# Minibinder edits against a streptococcal HipA-like domain

The starting design is a 63-residue minibinder that lays its first helix across a largely hydrophobic surface of a HipA-like C-terminal domain-containing protein from Streptococcus.

Target: MKKELAEIGFSEAELDSIFARLFEIDRLTLNVDRHWNNFGIIFSKDEPPYLLTLFDFGYSLGVTFPRTMPTHVAIRKSKAMTVSKSFDKQCELAGTFSFDIQDSFIEFLKNRKTREAHIFLSRINKYYN

Starting design: MDPSRADYLVEFVAPDGGRLEVYVFAGLRRFPDRALVEALLDNMLAETVRRRGFERAEWRRLN

Here is the predicted structure of the unmutated complex.
């Protein structure tokens, strides 16, 4: 994986930054399906390859668990898979990264009554307060 | 991944007028709250614009 991305043109520093961002978004969204081959696709003829941080909600924010499952159970049962079962360990291995979470996004989440929004807000409060 | 299967197209516009197109796969077939996804997209694009020095980003749905 890293070797293949380096052959495309990413430096070692760029690769470390990409993984730090990927693992941080996975930790914030509880993405339980981060395979090595489900990164974003970059299409550019005139620029170096660019890897956008993926946020695949199909396996995130507890969406695959029964709707009657309490929020705290859905959080507890969510496990990372890429290089560890622990989201925190993946972030530790890749290095520290913090997203800029806008106040408008926080207010959006606070006003939604879905389990998914409650989970997301809980994750943001845990790591960004 | 096949760009025709992406959920969104994002265009980042540089100060010199250059453009970068990025296809976003958000898993919308399994996720019921599209508005949440789009709110997060807005947040992440604003951050990317700031961190990477783009002038702006725009996005549109592809399906």

On that helix, binder Leu36, Ala39 and Leu40 sit among target Phe57, Phe105, Phe108 and Phe120. Farther along, binder Asn43, Arg50 and Arg51 make polar contacts with the target's 98–102 loop. The binder loop preceding the helix follows target residues 57–63.

All structures and binding changes here come from computation, not laboratory measurement. Each variant is built on and compared with the working design, the best so far.

## Variant 1

L20F + R30A + F31W + R51A is predicted to impair binding. Binder Ala30 gives up arginine's hydrogen bond to target Tyr59, while Ala51 loses the salt bridge to target Asp100 and contacts with Phe97 and Ser98. These losses may outweigh Phe20's new contact with target Tyr50 and Trp31's hydrogen bond to the target Phe57 backbone.

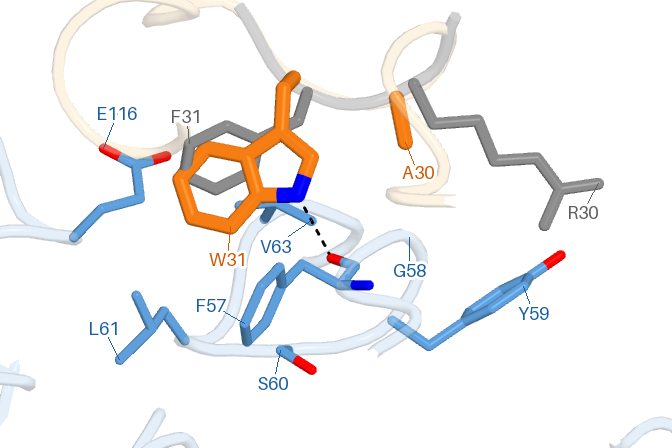
F31W and R30A near target Phe57, Tyr59 and Leu61, with old side chains gray, new ones orange and target residues blue. Only one of the repeated predictions is pictured each time, with dashes for its possible hydrogen bonds; the discussion ignores those that don't recur across predictions.

## Variant 2

M1I + Y23L + F25S + L36P is strongly disfavored by the calculation, which finds no reliable bound arrangement. The first three positions had little or no target contact, but binder Leu36 nestled among target Phe108, Leu109 and Phe120. Proline, shorter and lacking a backbone NH, could disturb both that packing and the helix.

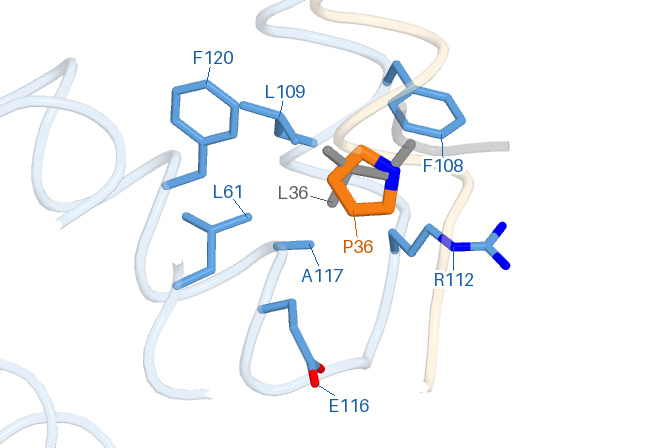
L36P beside target Phe108, Leu109 and Phe120.

## Variant 3

With L36F + A39I + L40M, predicted affinity decreases sharply. All three helix positions keep their hydrophobic partners, but binder Asn43 loses its hydrogen bonds to the backbone of target Asp100 and Gln102. Added bulk at 36 and 39 may shift the helix.

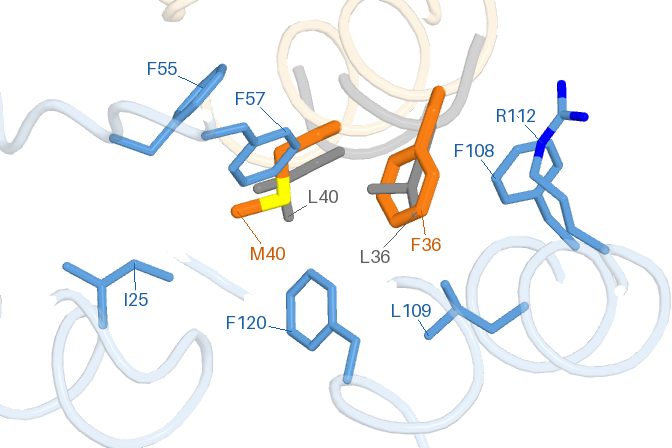
L36F and L40M among target Phe57, Phe108 and Phe120.

## Variant 4

R29E + R30F + A35E is predicted to improve binding and becomes the working design. Binder Glu35 forms a salt bridge with target Arg112, where alanine had touched Phe108. Binder Phe30 rests against target Gly58 and Tyr59 without arginine's hydrogen bond, and position 29 still has no steady partner. The new charge pair is a plausible contributor, though the edits are tested together.

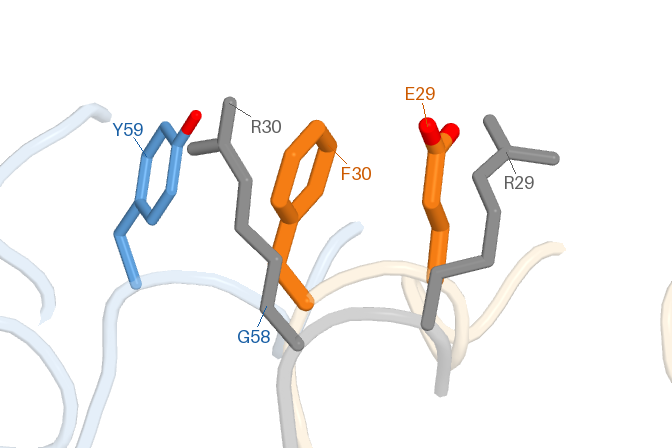
R30F and R29E near target Gly58 and Tyr59.

## Variant 5

L20V + E35D + L41Y + L45S scores far below the working design. Binder Asp35 keeps the salt bridge to target Arg112 but no longer packs against it, and Val20 loses target Ser44. Binder Tyr41 adds target Phe57 to its Leu54 contact, while Ser45 remains peripheral. These modest changes do not explain so large a drop.

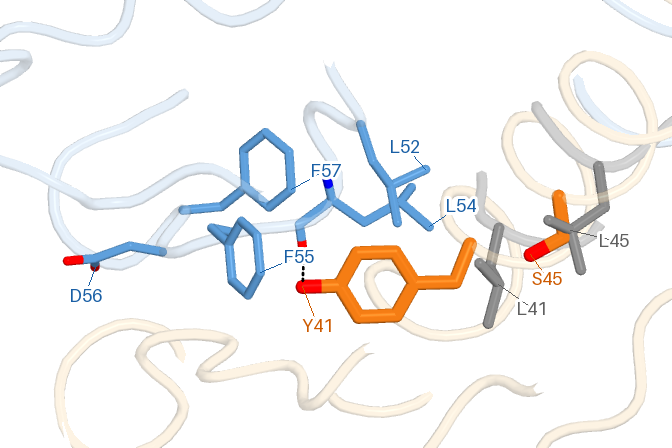
L41Y and L45S near target Leu52, Leu54 and Phe57.

## Variant 6

V37Y + L40F + T48I + R52Q is favored by the calculation, and all four edits are carried forward. Binder Tyr37 keeps target Phe57 and adds a hydrogen bond to the Leu54 backbone. Binder Phe40 reaches target Ile25 within the aromatic cluster, and Ile48 adds target Leu52 to its Tyr50 contact. Binder Gln52 removes a positive charge near target Arg21. Fuller packing and less repulsion may both help.

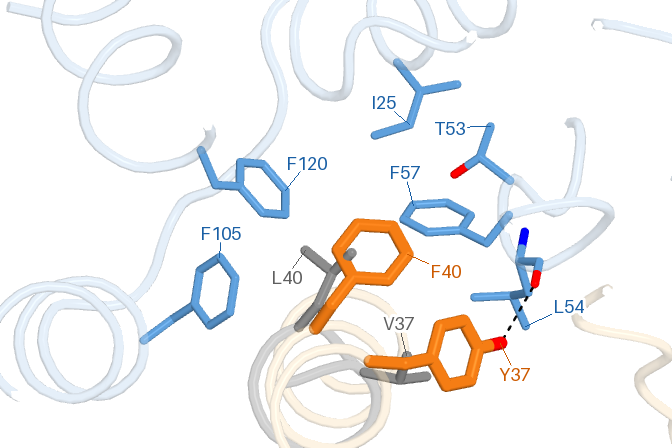
L40F and V37Y among target Ile25, Leu54, Phe57 and Phe105.

## Variant 7

For A26D, the predicted effect is negative. Binder residue 26 now packs against target Phe55 and Asp56, and its backbone hydrogen bonds shift from target Asp56 and Phe57 to Phe57 and Gly58. Binder Phe25 loses its own backbone bond to target Asp56. A carboxylate beside that acidic residue may unsettle the pairing.

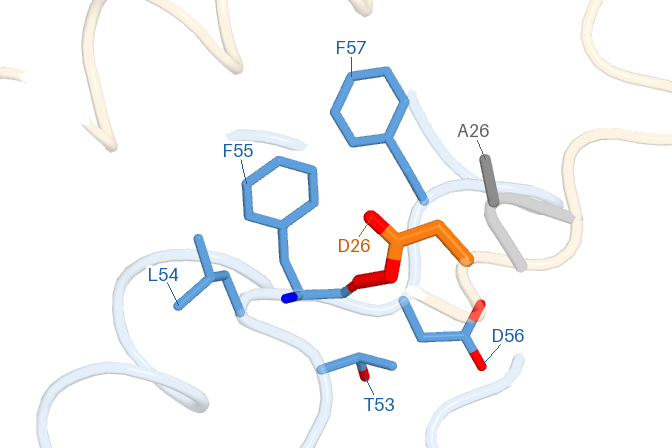
A26D alongside target Phe55, Asp56 and Phe57.

## Variant 8

N43L + A46E + R50K scores below the working design. Binder Leu43 contacts target Ile101 and Phe105 but cannot reproduce asparagine's hydrogen bonds to the target backbone. Binder Lys50 loses the salt bridge to target Asp100. A new hydrogen bond from binder Glu46 to target Gln102 apparently does not compensate.

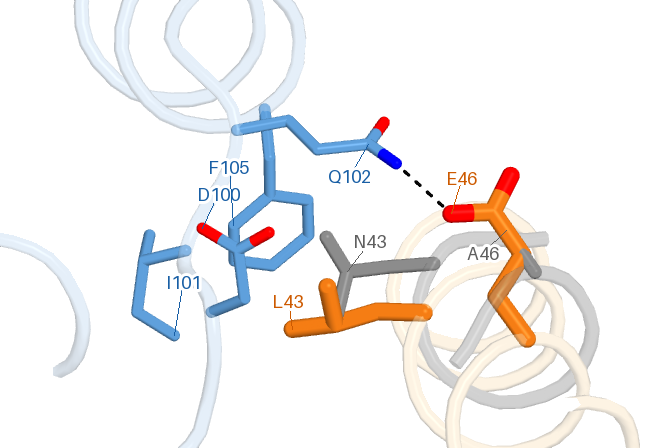
N43L and A46E near target Asp100, Gln102 and Phe105.

## Variant 9

V24I + E35D + A39R lowers predicted affinity. Binder Ile24 keeps target Phe55 but loses Leu54, and Asp35 preserves the salt bridge to target Arg112. Binder Arg39 puts a long, charged side chain against target Phe105 and Phe108, a greasy spot that probably suits alanine better.

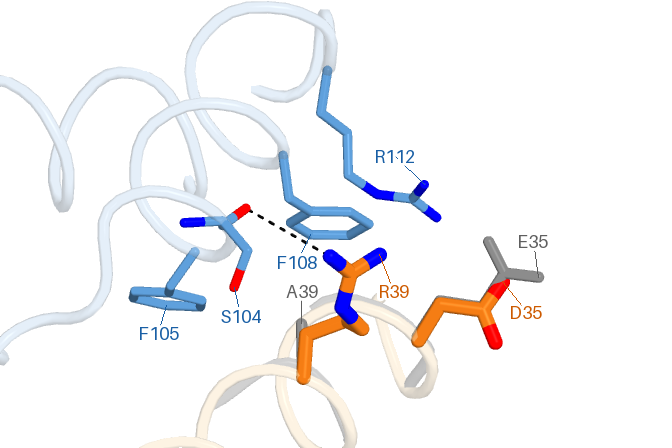
A39R and E35D near target Phe105, Phe108 and Arg112.

## Variant 10

F30N + L36S + F40A + F54W is predicted to impair binding severely, and no dependable complex emerges. Binder Phe30 had covered target Tyr59, and binder Phe54 had touched target Ile42. The likelier trouble is at binder 36 and 40, where serine and alanine strip away much of the hydrophobic surface facing the target's phenylalanines.

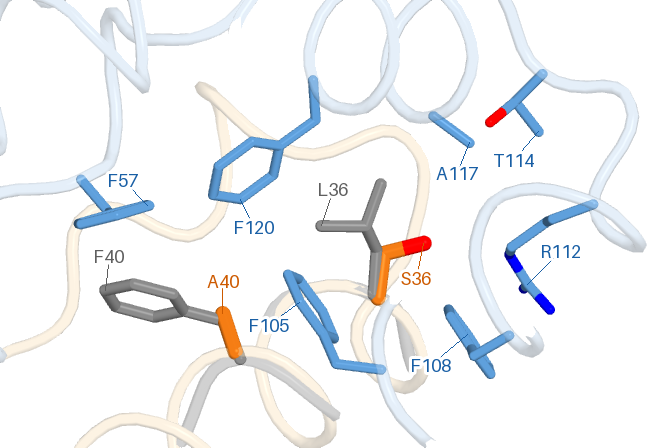
L36S and F40A near target Phe57, Phe105 and Phe120, overlaid on the working design's pose.

## Variant 11

For G27A, the predicted effect is positive, and the edit joins the working design. Binder Ala27 only grazes target Asp56 and Gly58, losing glycine's backbone hydrogen bond to the latter. Elsewhere, binder Phe12 and Val22 gain target Leu51, and binder Leu45 gains target Leu54. Local contacts do not explain the gain; alanine may stiffen the loop and adjust the binder's seating.

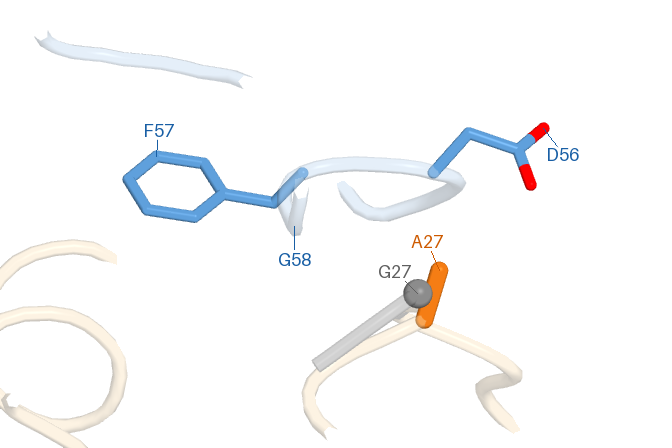
G27A beside target Asp56, Phe57 and Gly58.

## Variant 12

F30L + A39V + A46L + I48V is heavily disfavored by the calculation. Binder residues 30, 39 and 46 keep their partners, while the shorter Val48 retains target Tyr50 and trades Leu54 for Leu52. Binder Phe12 and Val22 lose target Leu51. Branched valine may crowd position 39, but no single cause stands out.

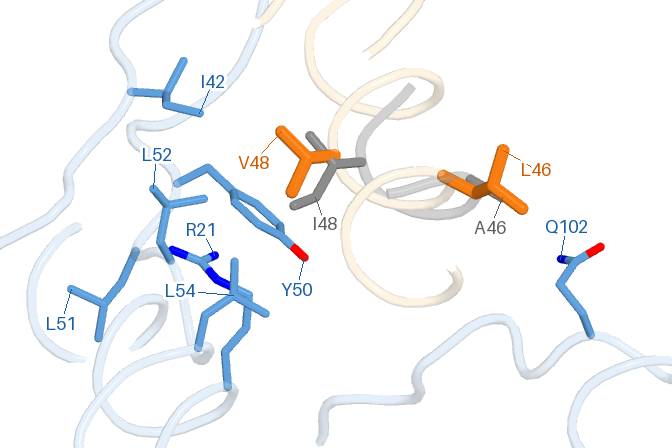
I48V and A46L with target Tyr50, Leu52, Leu54 and Gln102.

## Variant 13

E35Q causes a large decrease in predicted affinity. Binder Gln35 still hydrogen-bonds to target Arg112, but the salt bridge is gone, as are the contacts of binder Phe12 and Val22 with target Leu51. Since glutamine and glutamate are nearly the same size, this single edit suggests that the negative charge matters.

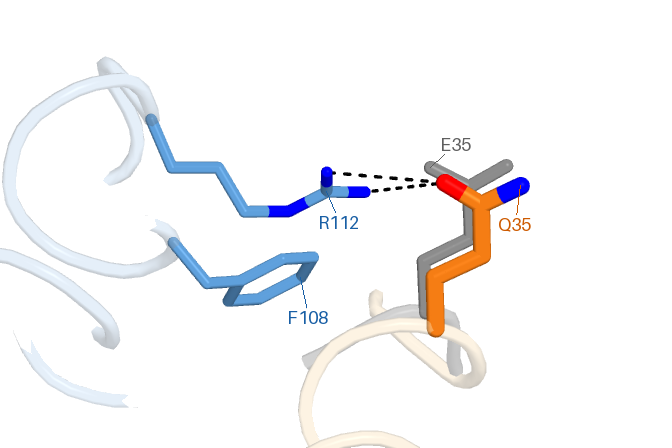
E35Q beside target Phe108 and Arg112.

## Variant 14

E35W + Y37F + N43Y + M44D scores far below the working design, with no trustworthy placement on the target. The edits remove the groups that bonded to target Arg112 and the backbone of Leu54, Asp100 and Gln102. Binder Asp44 also introduces charge where methionine lay against target Leu54 and Phe99. Any of these could contribute.

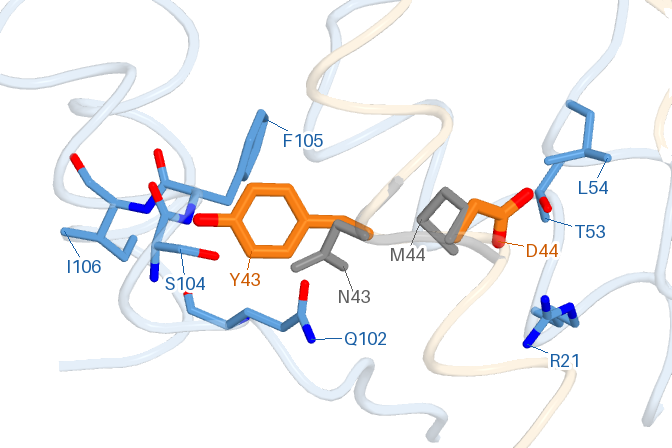
M44D and N43Y near target Leu54, Gln102 and Phe105, overlaid on the working design's pose.

## Variant 15

Q52R is predicted to impair binding greatly. Binder Gln52 lay against target Tyr50, whereas the restored arginine finds no stable partner, and binder Phe12 and Val22 slide from target Leu51 to Leu52. Arginine here sat near target Arg21 in an earlier design, so repulsion is possible, though that pairing is not seen in this model.

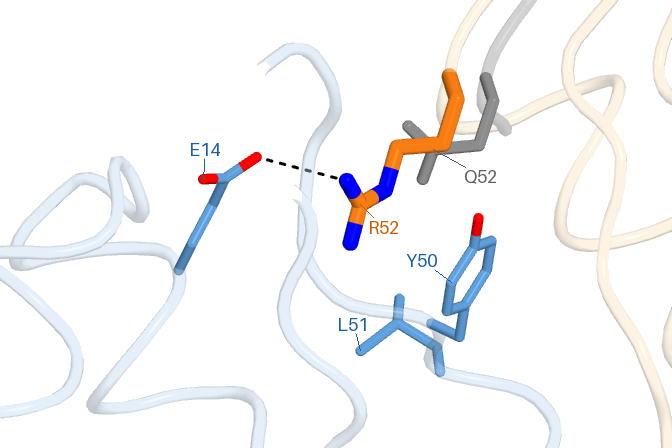
Q52R near target Glu14, Tyr50 and Leu51.

## Variant 16

For A26G + Y37W + A46D + Q52R, the predicted effect is strongly negative. Binder Gly26 loses its backbone bond to target Phe57, and Trp37 loses tyrosine's bond to the target Leu54 backbone. Binder Asp46 gains a hydrogen bond to target Gln102, and Arg52 keeps target Tyr50. Because Q52R is costly alone, the other edits' effects are uncertain.

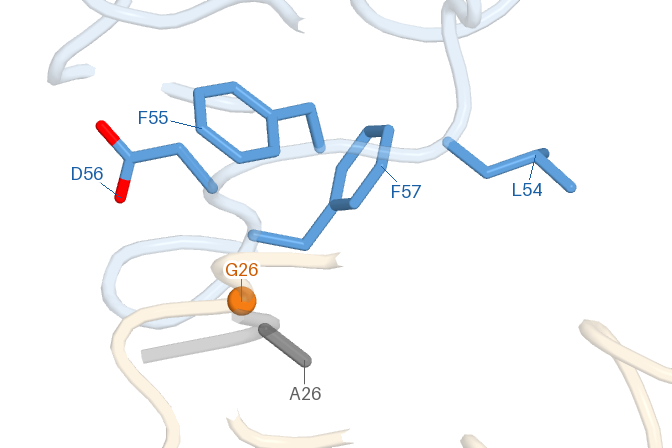
A26G alongside target Phe55, Asp56 and Phe57.

## Variant 17

With Q52W, predicted affinity falls steeply. Binder Trp52 contacts target Leu51 instead of Tyr50, while binder Val22 loses target Phe55 and binder Leu45 loses target Leu54. With both tryptophan and arginine faring poorly, this position may have little room for a side chain larger than glutamine.

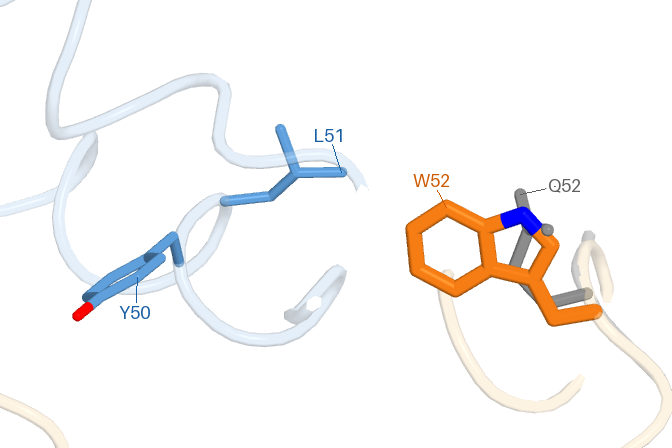
Q52W beside target Tyr50 and Leu51.

## Variant 18

L28Q + A46S + I48P + R51K scores far below the working design. Binder Gln28 loses target Phe57, Ser46 stays marginal, and Pro48 keeps target Tyr50 but loses Leu54, possibly also distorting the helix. Binder Lys51 gives up arginine's packing against target Phe97 and hydrogen bond to the Ser98 backbone. The penalty may be shared among these losses.

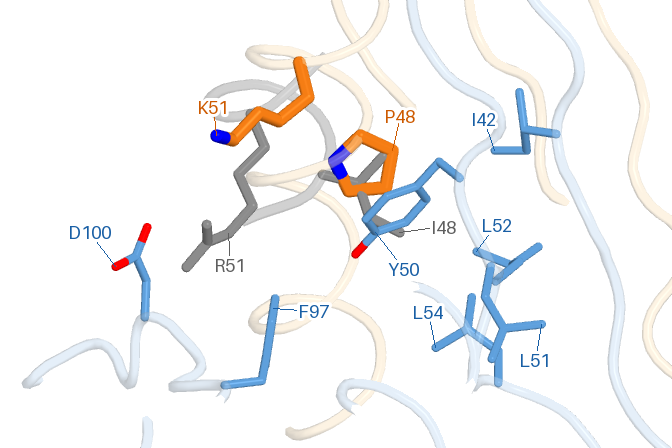
I48P and R51K near target Tyr50, Leu54 and Phe97.

## What the predictions favor

The best design is variant 11, carrying G27A + R29E + R30F + A35E + V37Y + L40F + T48I + R52Q. It has a confidently modelled interface and far higher predicted affinity than the start.

Final design: MDPSRADYLVEFVAPDGGRLEVYVFAALEFFPDRELYEAFLDNMLAEIVRRQGFERAEWRRLN

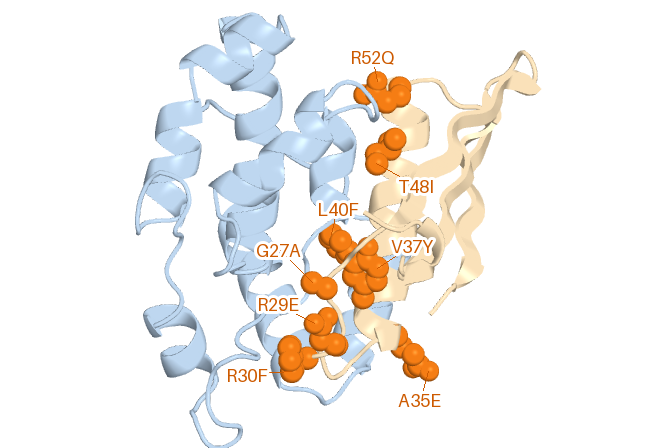
The final complex, with the target pale blue, the binder pale orange and side chains differing from the start as orange spheres.

The predictions favor a closely fitted hydrophobic helix face, with binder Leu36, small Ala39 and aromatic Phe40 against the target's phenylalanine cluster. Binder Tyr37, Met44 and Ile48 extend that face over target Leu54, Phe99 and Tyr50, while loop residues Phe30 and Phe31 cover target Tyr59, Phe57 and Leu61. These preferences rest mostly on combined edits.

Around that core, the calculations favor hydrogen bonds from binder Tyr37 and Asn43 to the target backbone, and arginines at binder 50 and 51 facing the target's 97–100 loop. Single edits give the clearest support to negatively charged Glu35 opposite target Arg112, compact and neutral Gln52 beside target Tyr50, and alanine at binder 26 and 27.

On this predicted evidence, avoid aspartate at binder 26, a neutral replacement for Glu35, and arginine or tryptophan at 52. More tentatively, avoid helix prolines, enlarging Ala39, shrinking Leu36 or Phe40, and trading Asn43's hydrogen bonds for hydrophobic bulk.